# Shaping a nanobody against a DUF7793 protein

The target is a DUF7793 domain-containing protein from a Flavobacteriales bacterium.

Target sequence: MTTELREIKTSAAILTRIRPGFLEAHYIGGAVLNTTTLAEVQKARRAVMGNAPYSLLSFIPEDVDYAMSAMNVDHLATDREEGALQAIAVVAHANMMEMILKLYFSNHPQLERIKVTPSEKEAREWLEEQMEELGQTGN

Starting nanobody, numbered sequentially rather than by an antibody scheme: EVQLVESGGGLVQPGRSLTLSCAASGFTISDYVMGWYRQAPGKQRELVAAIDEEGTIYADSVKGRFTISRDNAKNSIYLQMNSLRPEDTALYYCAATRDTATSKYWGQGTQVTVSS

Here is the predicted structure of the unmutated complex.
């Protein structure tokens, strides 16, 4: 695990390590989520968190767009296969983004601990519960 | 007891139209994201269109030609396919997704073949 880097900005998101094992991603208004920008975000997650296990809280504001070509690409696969990403909650304020993300995660079902909600309170509470369970089961 | 039954597939000429239907039982479609997917031979299954109570989305390859719709009273969704092309040839599936859980219900599919 490296702790030298706490924050990285990409064209689509600002990623901040809040504490060991906990990463926040704040998507930038006006961004387009496509295969290129999501790959940049994946690289940034790896750079901030290294190979250490972590949970992710993402915020997607209303004016972020999703390119449908990205629906068929599992941009979280590497993180899951290496055992680094263990839980994800997404706060999605736009109704269409919430639908898109629910479809995306249902199409790529390898990660079991996933929550998509418009409520930051619900997302944070759910994610804290997941992190507590993960800590009690041996990592 | 959950069941999704697609119908309406067939052989059609390029440029023509076809309407697919999907009748759901064992659950109420208004609580779900309902979708149409398709799979051509040798290709991965892909999303075609989806609908929930708040709106619709479409794959770029079908936008402007296909329309998804919903009839809650009949617990059914439909796909109106206009201006059909040979590359639309595929097995079309109805699917229902409640949330981000991995549980997704699938129909058995209905074949659409676009050829002269």

Every structure and every effect on binding here is computed, not measured.

## CDR2, CDR3 and the target's helical face

Is it worth mutating the binder's glycine 55 to asparagine, threonine 97 to leucine and lysine 104 to alanine? Gly55 grazes target Met96 and Met99, Thr97 grazes target Lys102, Leu103 and Ser106, and Lys104 hydrogen-bonds to target Ser106 and Asn107.

Probably not; binding is predicted to fall, and the start remains the running best. The variant cannot be placed reliably. Losing the lysine's hydrogen bonds is one plausible cause.

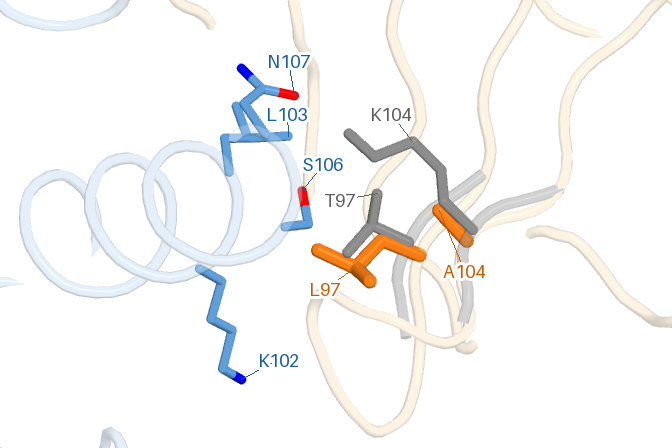
Threonine 97 to leucine and lysine 104 to alanine, overlaid on the earlier pose, with old side chains gray, new ones orange and target Lys102, Leu103, Ser106 and Asn107 blue. Only one of the repeated predictions is pictured each time, with dashes for its possible hydrogen bonds; the description keeps to bonds found in a majority of the models.

Which direction does binding move with isoleucine 57 to proline, tyrosine 58 to leucine and threonine 102 to serine? Ile57 rests against target Met68, Met96, Met99 and Ile100, Tyr58 brushes Met68, and Thr102 has no lasting contact.

Downward, in the prediction, so the mutations are dropped. No dependable pose emerges. Proline may cover this hydrophobic patch less well than isoleucine.

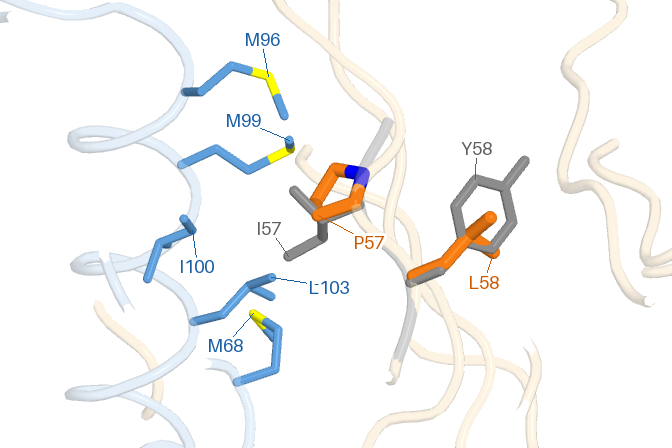
Isoleucine 57 to proline and tyrosine 58 to leucine, overlaid near target Met68, Met96 and Met99.

Do glycine 55 to asparagine and threonine 56 to isoleucine compromise binding? Both CDR2 residues skim target Met96, and Gly55 also skims Met99.

They don't; they strengthen predicted binding, and this becomes the running best. Asn55 now packs against Met96, while Ile56 stays peripheral. Binder Glu54 loses its packing against target Asn95 but keeps the hydrogen bond. Giving position 55 a side chain may help, though neither mutation is tested alone.

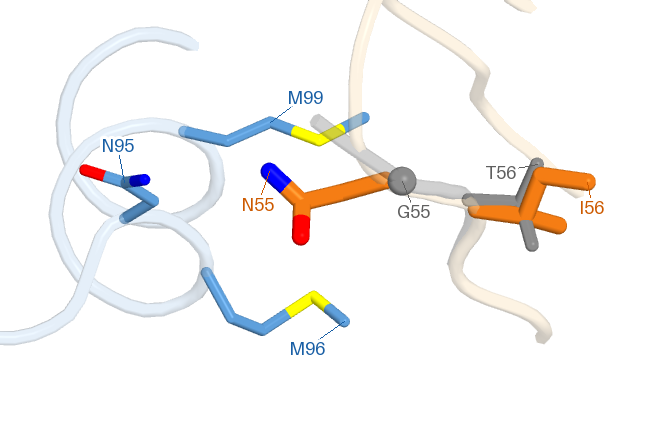
Glycine 55 to asparagine and threonine 56 to isoleucine beside target Asn95, Met96 and Met99.

## Around target Met99

Would alanine 50 to tryptophan and glutamate 54 to asparagine give the target a stronger partner than the running best? Ala50 lightly touches target Met99 and Leu103, and Glu54 hydrogen-bonds to target Asn95.

No, a far weaker one is predicted, and it is set aside. Its placement is uncertain, but tryptophan may simply be too large for the space alanine occupies.

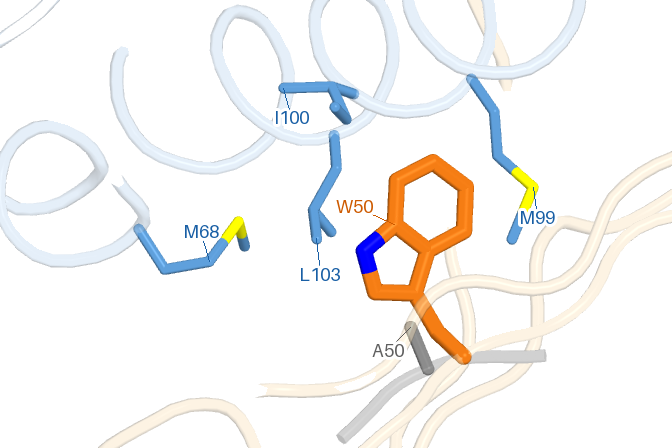
Alanine 50 to tryptophan beside target Met68, Met99, Ile100 and Leu103.

Are isoleucine 57 to proline and tyrosine 58 to threonine worthwhile? Ile57 still covers target Met68, Met96, Met99 and Ile100, with Tyr58 at the edge of Met68.

Probably not; binding is expected to fall, so the running best stands. Pro57 keeps the methionines but loses Ile100, and Thr58 still only brushes Met68. Shallower packing or proline's constrained backbone could be responsible.

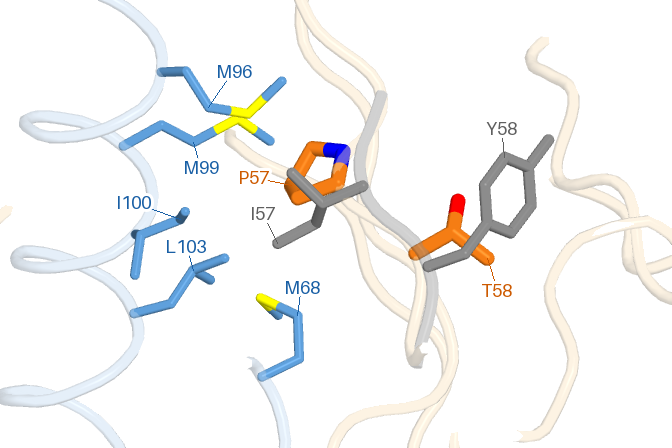
Isoleucine 57 to proline and tyrosine 58 to threonine beside target Met68, Met96, Met99 and Ile100.

Where does binding go with aspartate 52 to leucine and isoleucine 56 to phenylalanine? Asp52 lies against target Met99, and Ile56 just reaches target Met96.

Sharply downward, as computed, and neither is kept. Hydrophobic side chains usually suit methionine, and without a trustworthy pose the contacts do not explain the loss.

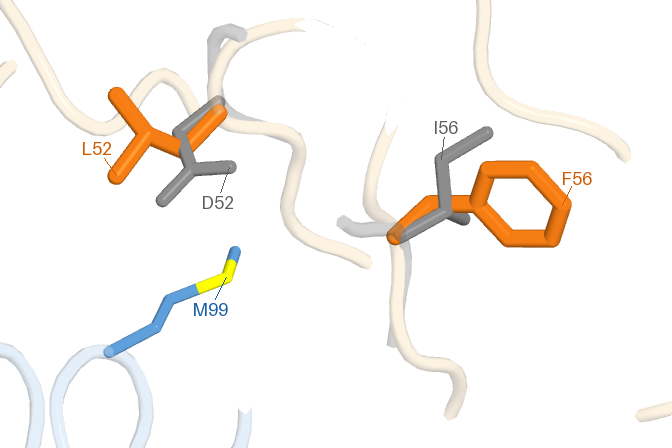
Aspartate 52 to leucine and isoleucine 56 to phenylalanine, overlaid near target Met99.

Is binding compromised by valine 33 to proline, aspartate 99 to tyrosine and threonine 100 to serine? In CDR1, Val33 meets target Met99 and Leu103. In CDR3, Asp99 grazes target Ser106, and Thr100 sits against target Lys102, Phe105 and Ile114.

Yes, predicted binding suffers badly, and the running best stays. No clear pose forms. Proline might distort the backbone at a hydrophobic contact, though the CDR3 mutations may contribute.

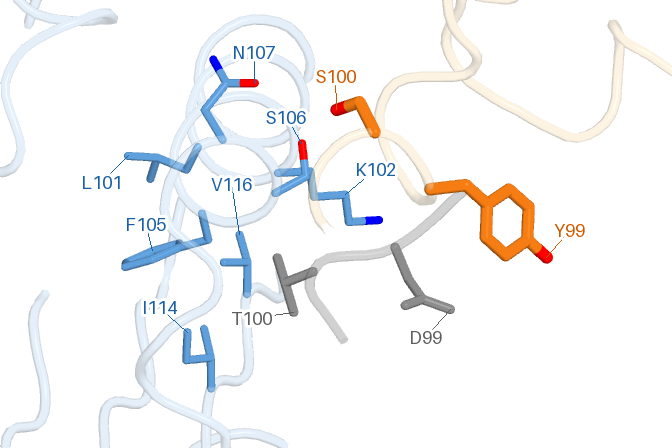
Threonine 100 to serine and aspartate 99 to tyrosine, overlaid near target Lys102, Phe105, Ser106 and Ile114.

Do alanine 50 to tyrosine and aspartate 52 to asparagine make a stronger partner? Ala50 skims target Met99 and Leu103, while Asp52 presses on Met99.

No, the modelled partner is much weaker and is discarded. Its contacts cannot be assigned, but another loss with an aromatic ring at position 50 suggests crowding.

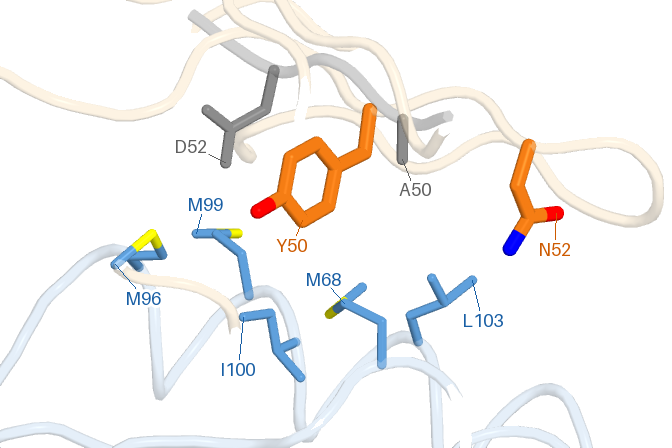
Alanine 50 to tyrosine and aspartate 52 to asparagine beside target Met96, Met99 and Leu103.

Is a step combining aspartate 52 to methionine, asparagine 55 to glycine and alanine 59 to valine worth taking? Asp52 and Asn55 lean on target Met99 and Met96 respectively, and Ala59 brushes target Met68.

Probably not; a large fall is predicted, and nothing carries forward. The pose is unresolved. Glycine removes the side chain that met Met96, but the start also has glycine here, so the other mutations probably share the cost.

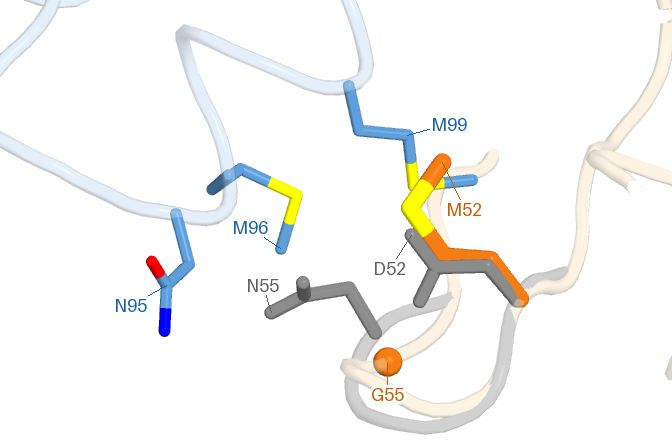
Aspartate 52 to methionine and asparagine 55 to glycine, overlaid near target Asn95, Met96 and Met99.

## The methionine patch and its polar borders

Which way does binding move with valine 33 to leucine, asparagine 55 to aspartate and lysine 104 to glutamine? Val33 contacts target Met99 and Leu103, Asn55 contacts target Met96, and Lys104 hydrogen-bonds to target Ser106 and Asn107.

Nowhere; the prediction stays about flat, and the running best is unchanged. Leu33 adds target Lys102, Asp55 adds Met99 and a hydrogen bond to target Asn95, and Gln104 bonds to Ser106. Target Asn107 trades its bonds with binder Tyr37 and Lys104 for bonds with binder Arg45. Gains and losses may cancel.

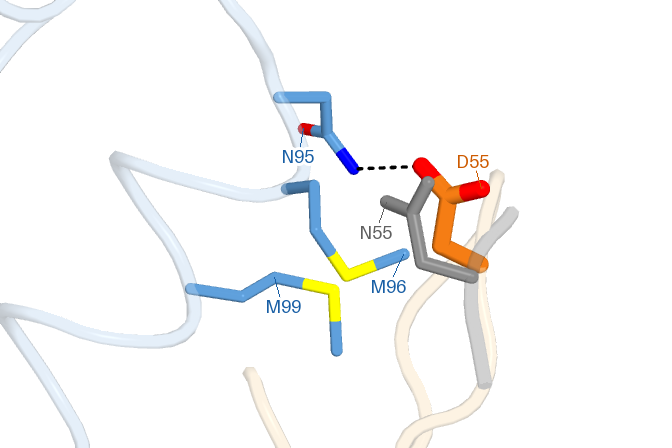
Asparagine 55 to aspartate beside target Asn95, Met96 and Met99.

Do alanine 50 to methionine, tyrosine 58 to leucine and lysine 104 to tyrosine harm binding? Ala50 grazes target Met99 and Leu103, Tyr58 grazes target Met68, and Lys104 bonds to target Ser106 and Asn107.

Yes, severely, according to the prediction, so all are dropped. With no reliable pose, crowding at 50 and disrupted hydrogen bonds at 104 are only likely explanations.

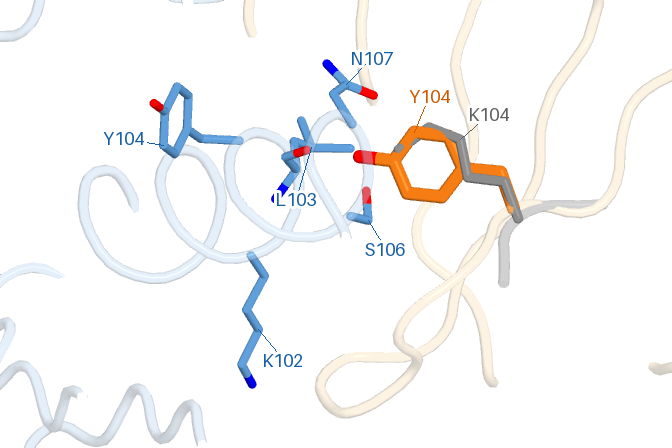
Lysine 104 to tyrosine, overlaid near target Leu103, Ser106 and Asn107.

Does the target get a stronger partner from alanine 50 to methionine, isoleucine 57 to methionine and lysine 104 to serine? Ala50 borders target Met99 and Leu103, Ile57 covers the methionine patch, and Lys104 bonds to target Ser106 and Asn107.

No, a far weaker one is expected, and the running best holds. The variant has no settled position. Again, residue 50 may be too bulky, and serine may be too short to replace lysine's bonds.

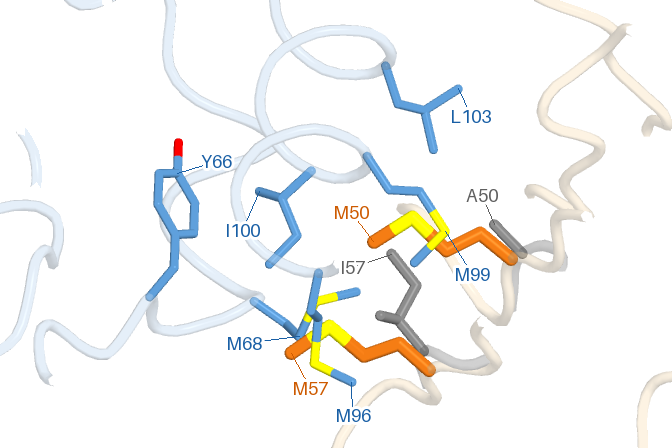
Isoleucine 57 to methionine and alanine 50 to methionine beside target Met68, Met99 and Leu103.

Do asparagine 55 to serine, isoleucine 57 to valine and threonine 100 to serine pay off? Asn55 meets target Met96, Ile57 spans the methionine patch and target Ile100, and Thr100 meets target Lys102, Phe105 and Ile114.

Not for binding; little change is expected, and they are not adopted. Ser55 adds target Met99, Val57 loses target Met68, and Ser100 makes only glancing contacts. The added packing may offset what the smaller side chains give up.

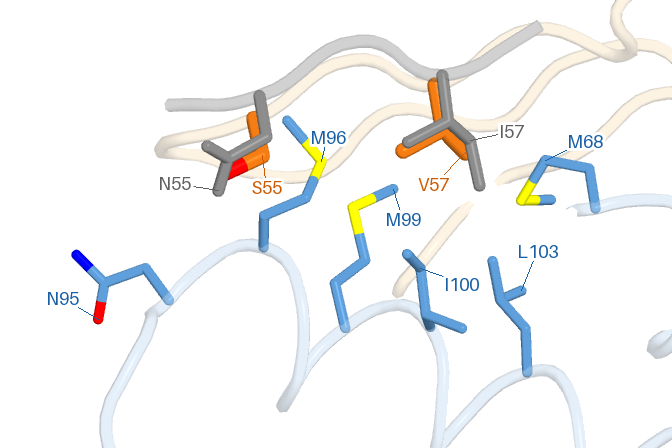
Isoleucine 57 to valine and asparagine 55 to serine beside target Met68, Met96, Met99 and Ile100.

How does binding shift with alanine 50 to leucine, asparagine 55 to leucine and alanine 59 to glycine? Ala50 skims target Met99 and Leu103, Asn55 rests on target Met96, and Ala59 skims target Met68.

Steeply downward, by prediction, leaving the running best in place. No convincing pose appears. Every larger residue tried at 50 accompanies a large loss, which suggests a tight space, although other mutations always come along.

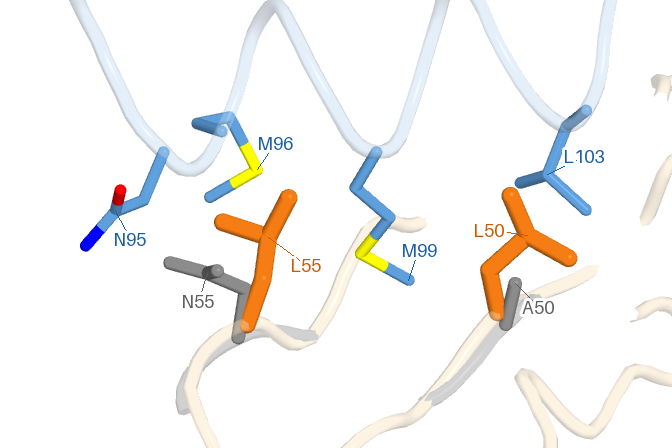
Asparagine 55 to leucine and alanine 50 to leucine, overlaid near target Met96, Met99 and Leu103.

## Along the helix from target Met96 to Ser106

Is binding weakened by valine 33 to isoleucine, aspartate 52 to tryptophan and alanine 101 to serine? Val33 touches target Met99 and Leu103, Asp52 touches Met99, and Ala101 has no steady partner.

It isn't; predicted binding strengthens, and this is the new running best. Ile33 adds target Lys102, Trp52 lies against target Glu98 and Met99, and Ser101 grazes target Ser106. Tryptophan offers methionine a broad ring and removes a negative charge near Glu98. Charge removal alone seems insufficient, since leucine, asparagine and methionine at 52 all appear in losing variants. The credit cannot be divided among the three mutations.

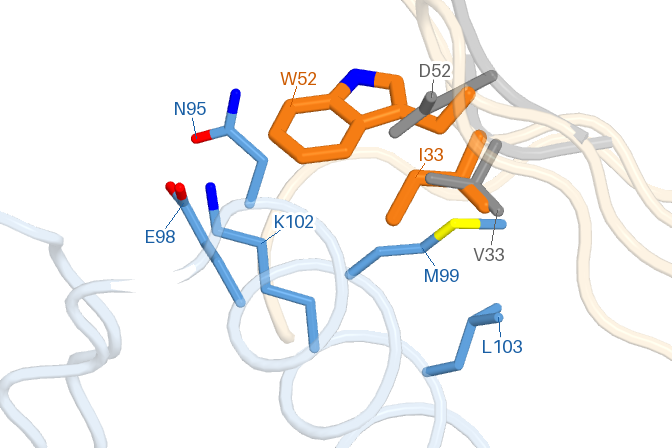
Valine 33 to isoleucine and aspartate 52 to tryptophan beside target Glu98, Met99, Lys102 and Leu103.

Could isoleucine 51 to valine, asparagine 55 to aspartate and isoleucine 57 to valine yield a stronger partner? Ile51 brushes target Met99, Asn55 now meets target Asn95 and Met96, and Ile57 covers target Met68, Met96, Met99, Ile100 and Leu103.

Yes, a stronger partner is predicted, and it becomes the running best. Val51 still brushes Met99, Asp55 keeps Met96, and Val57 keeps everything but Leu103. The contacts shrink, so they do not explain the gain. Smaller side chains might fit better alongside binder Trp52.

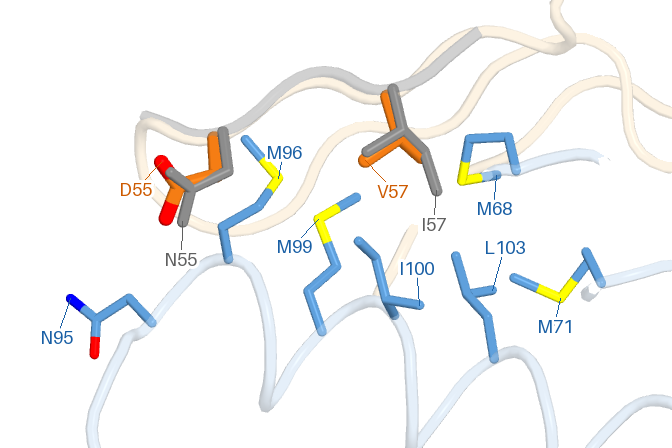
Isoleucine 57 to valine and asparagine 55 to aspartate beside target Met68, Asn95, Met96 and Met99.

Is it worth changing isoleucine 33 to threonine, isoleucine 56 to phenylalanine and lysine 104 to threonine? Ile33 packs against target Met99, Lys102 and Leu103, Ile56 grazes target Met96, and Lys104 bonds to target Ser106 and Asn107.

Probably not; computed binding falls a long way, and none is kept. The pose is unreliable. Threonine may be too polar at 33 and too short at 104, and Phe56 again features in a large loss.

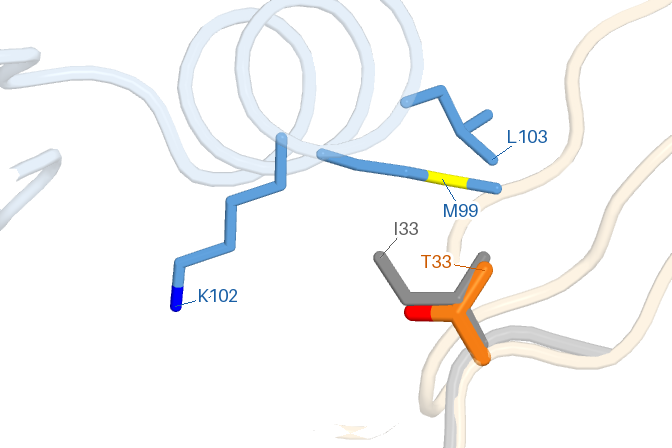
Isoleucine 33 to threonine, overlaid near target Met99, Lys102 and Leu103.

Which direction does binding take with isoleucine 56 to valine and threonine 102 to serine? Ile56 skims target Met96, and Thr102 now rests against target Ser106.

Neither; predicted binding stays roughly level, and the running best is retained. Val56 lightly touches target Met96 and Met99. Ser102 loosens its contact with Ser106, while binder Thr100 gains a backbone-to-backbone hydrogen bond to that residue, perhaps an even trade.

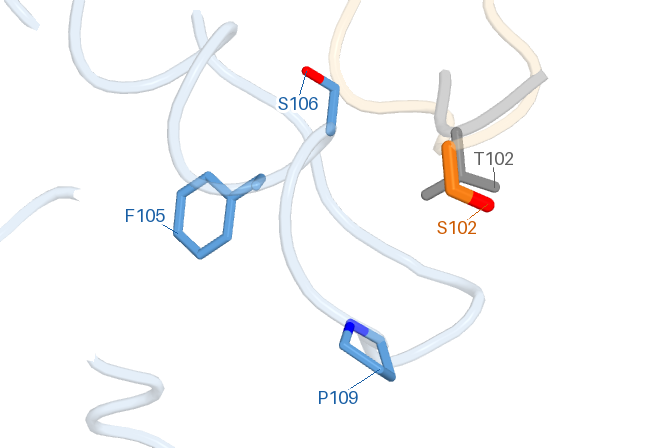
Threonine 102 to serine beside target Phe105, Ser106 and Pro109.

## The whole interface

The overall best comes from the step that introduces Val51, Asp55 and Val57, and it inherits Ile33, Trp52, Ile56 and Ser101. Its interface is modelled with confidence, and its predicted binding is far better than the start's.

Final sequence: EVQLVESGGGLVQPGRSLTLSCAASGFTISDYIMGWYRQAPGKQRELVAAVWEEDIVYADSVKGRFTISRDNAKNSIYLQMNSLRPEDTALYYCAATRDTSTSKYWGQGTQVTVSS

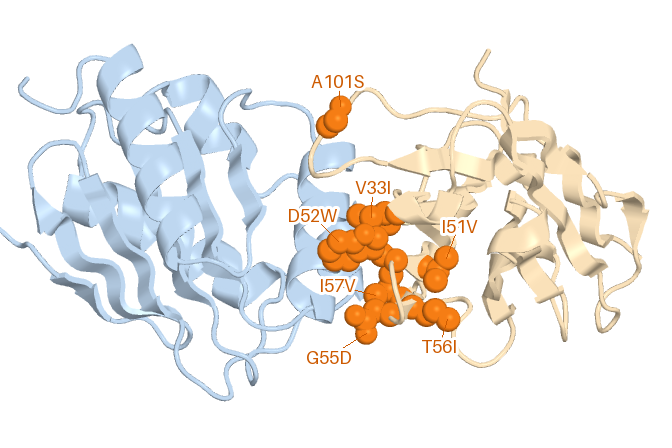
The final complex, with the target pale blue, the binder pale orange and side chains that differ from the start as orange spheres.

The predictions favor a binder that covers the helical surface around target Met99 with well-fitted hydrophobic side chains: a branched aliphatic residue at 33, tryptophan at 52, and valine or isoleucine at 57. A small polar side chain at 55 suits target Met96. They also favor keeping the hydrogen bonds from binder Lys104 to target Ser106 and Asn107, and from binder Tyr37 to Asn107. Binder Leu47 covers target Met71, binder Thr100 meets target Lys102, Phe105 and Val116, and binder Thr102 rests on Ser106.

The predictions most consistently disfavor enlarging binder Ala50. Proline at 33 or 57, threonine at 33, phenylalanine at 56, and short or aromatic residues at 104 also appear only in designs predicted to bind more weakly. Because every step combines mutations, each of these preferences is an inference.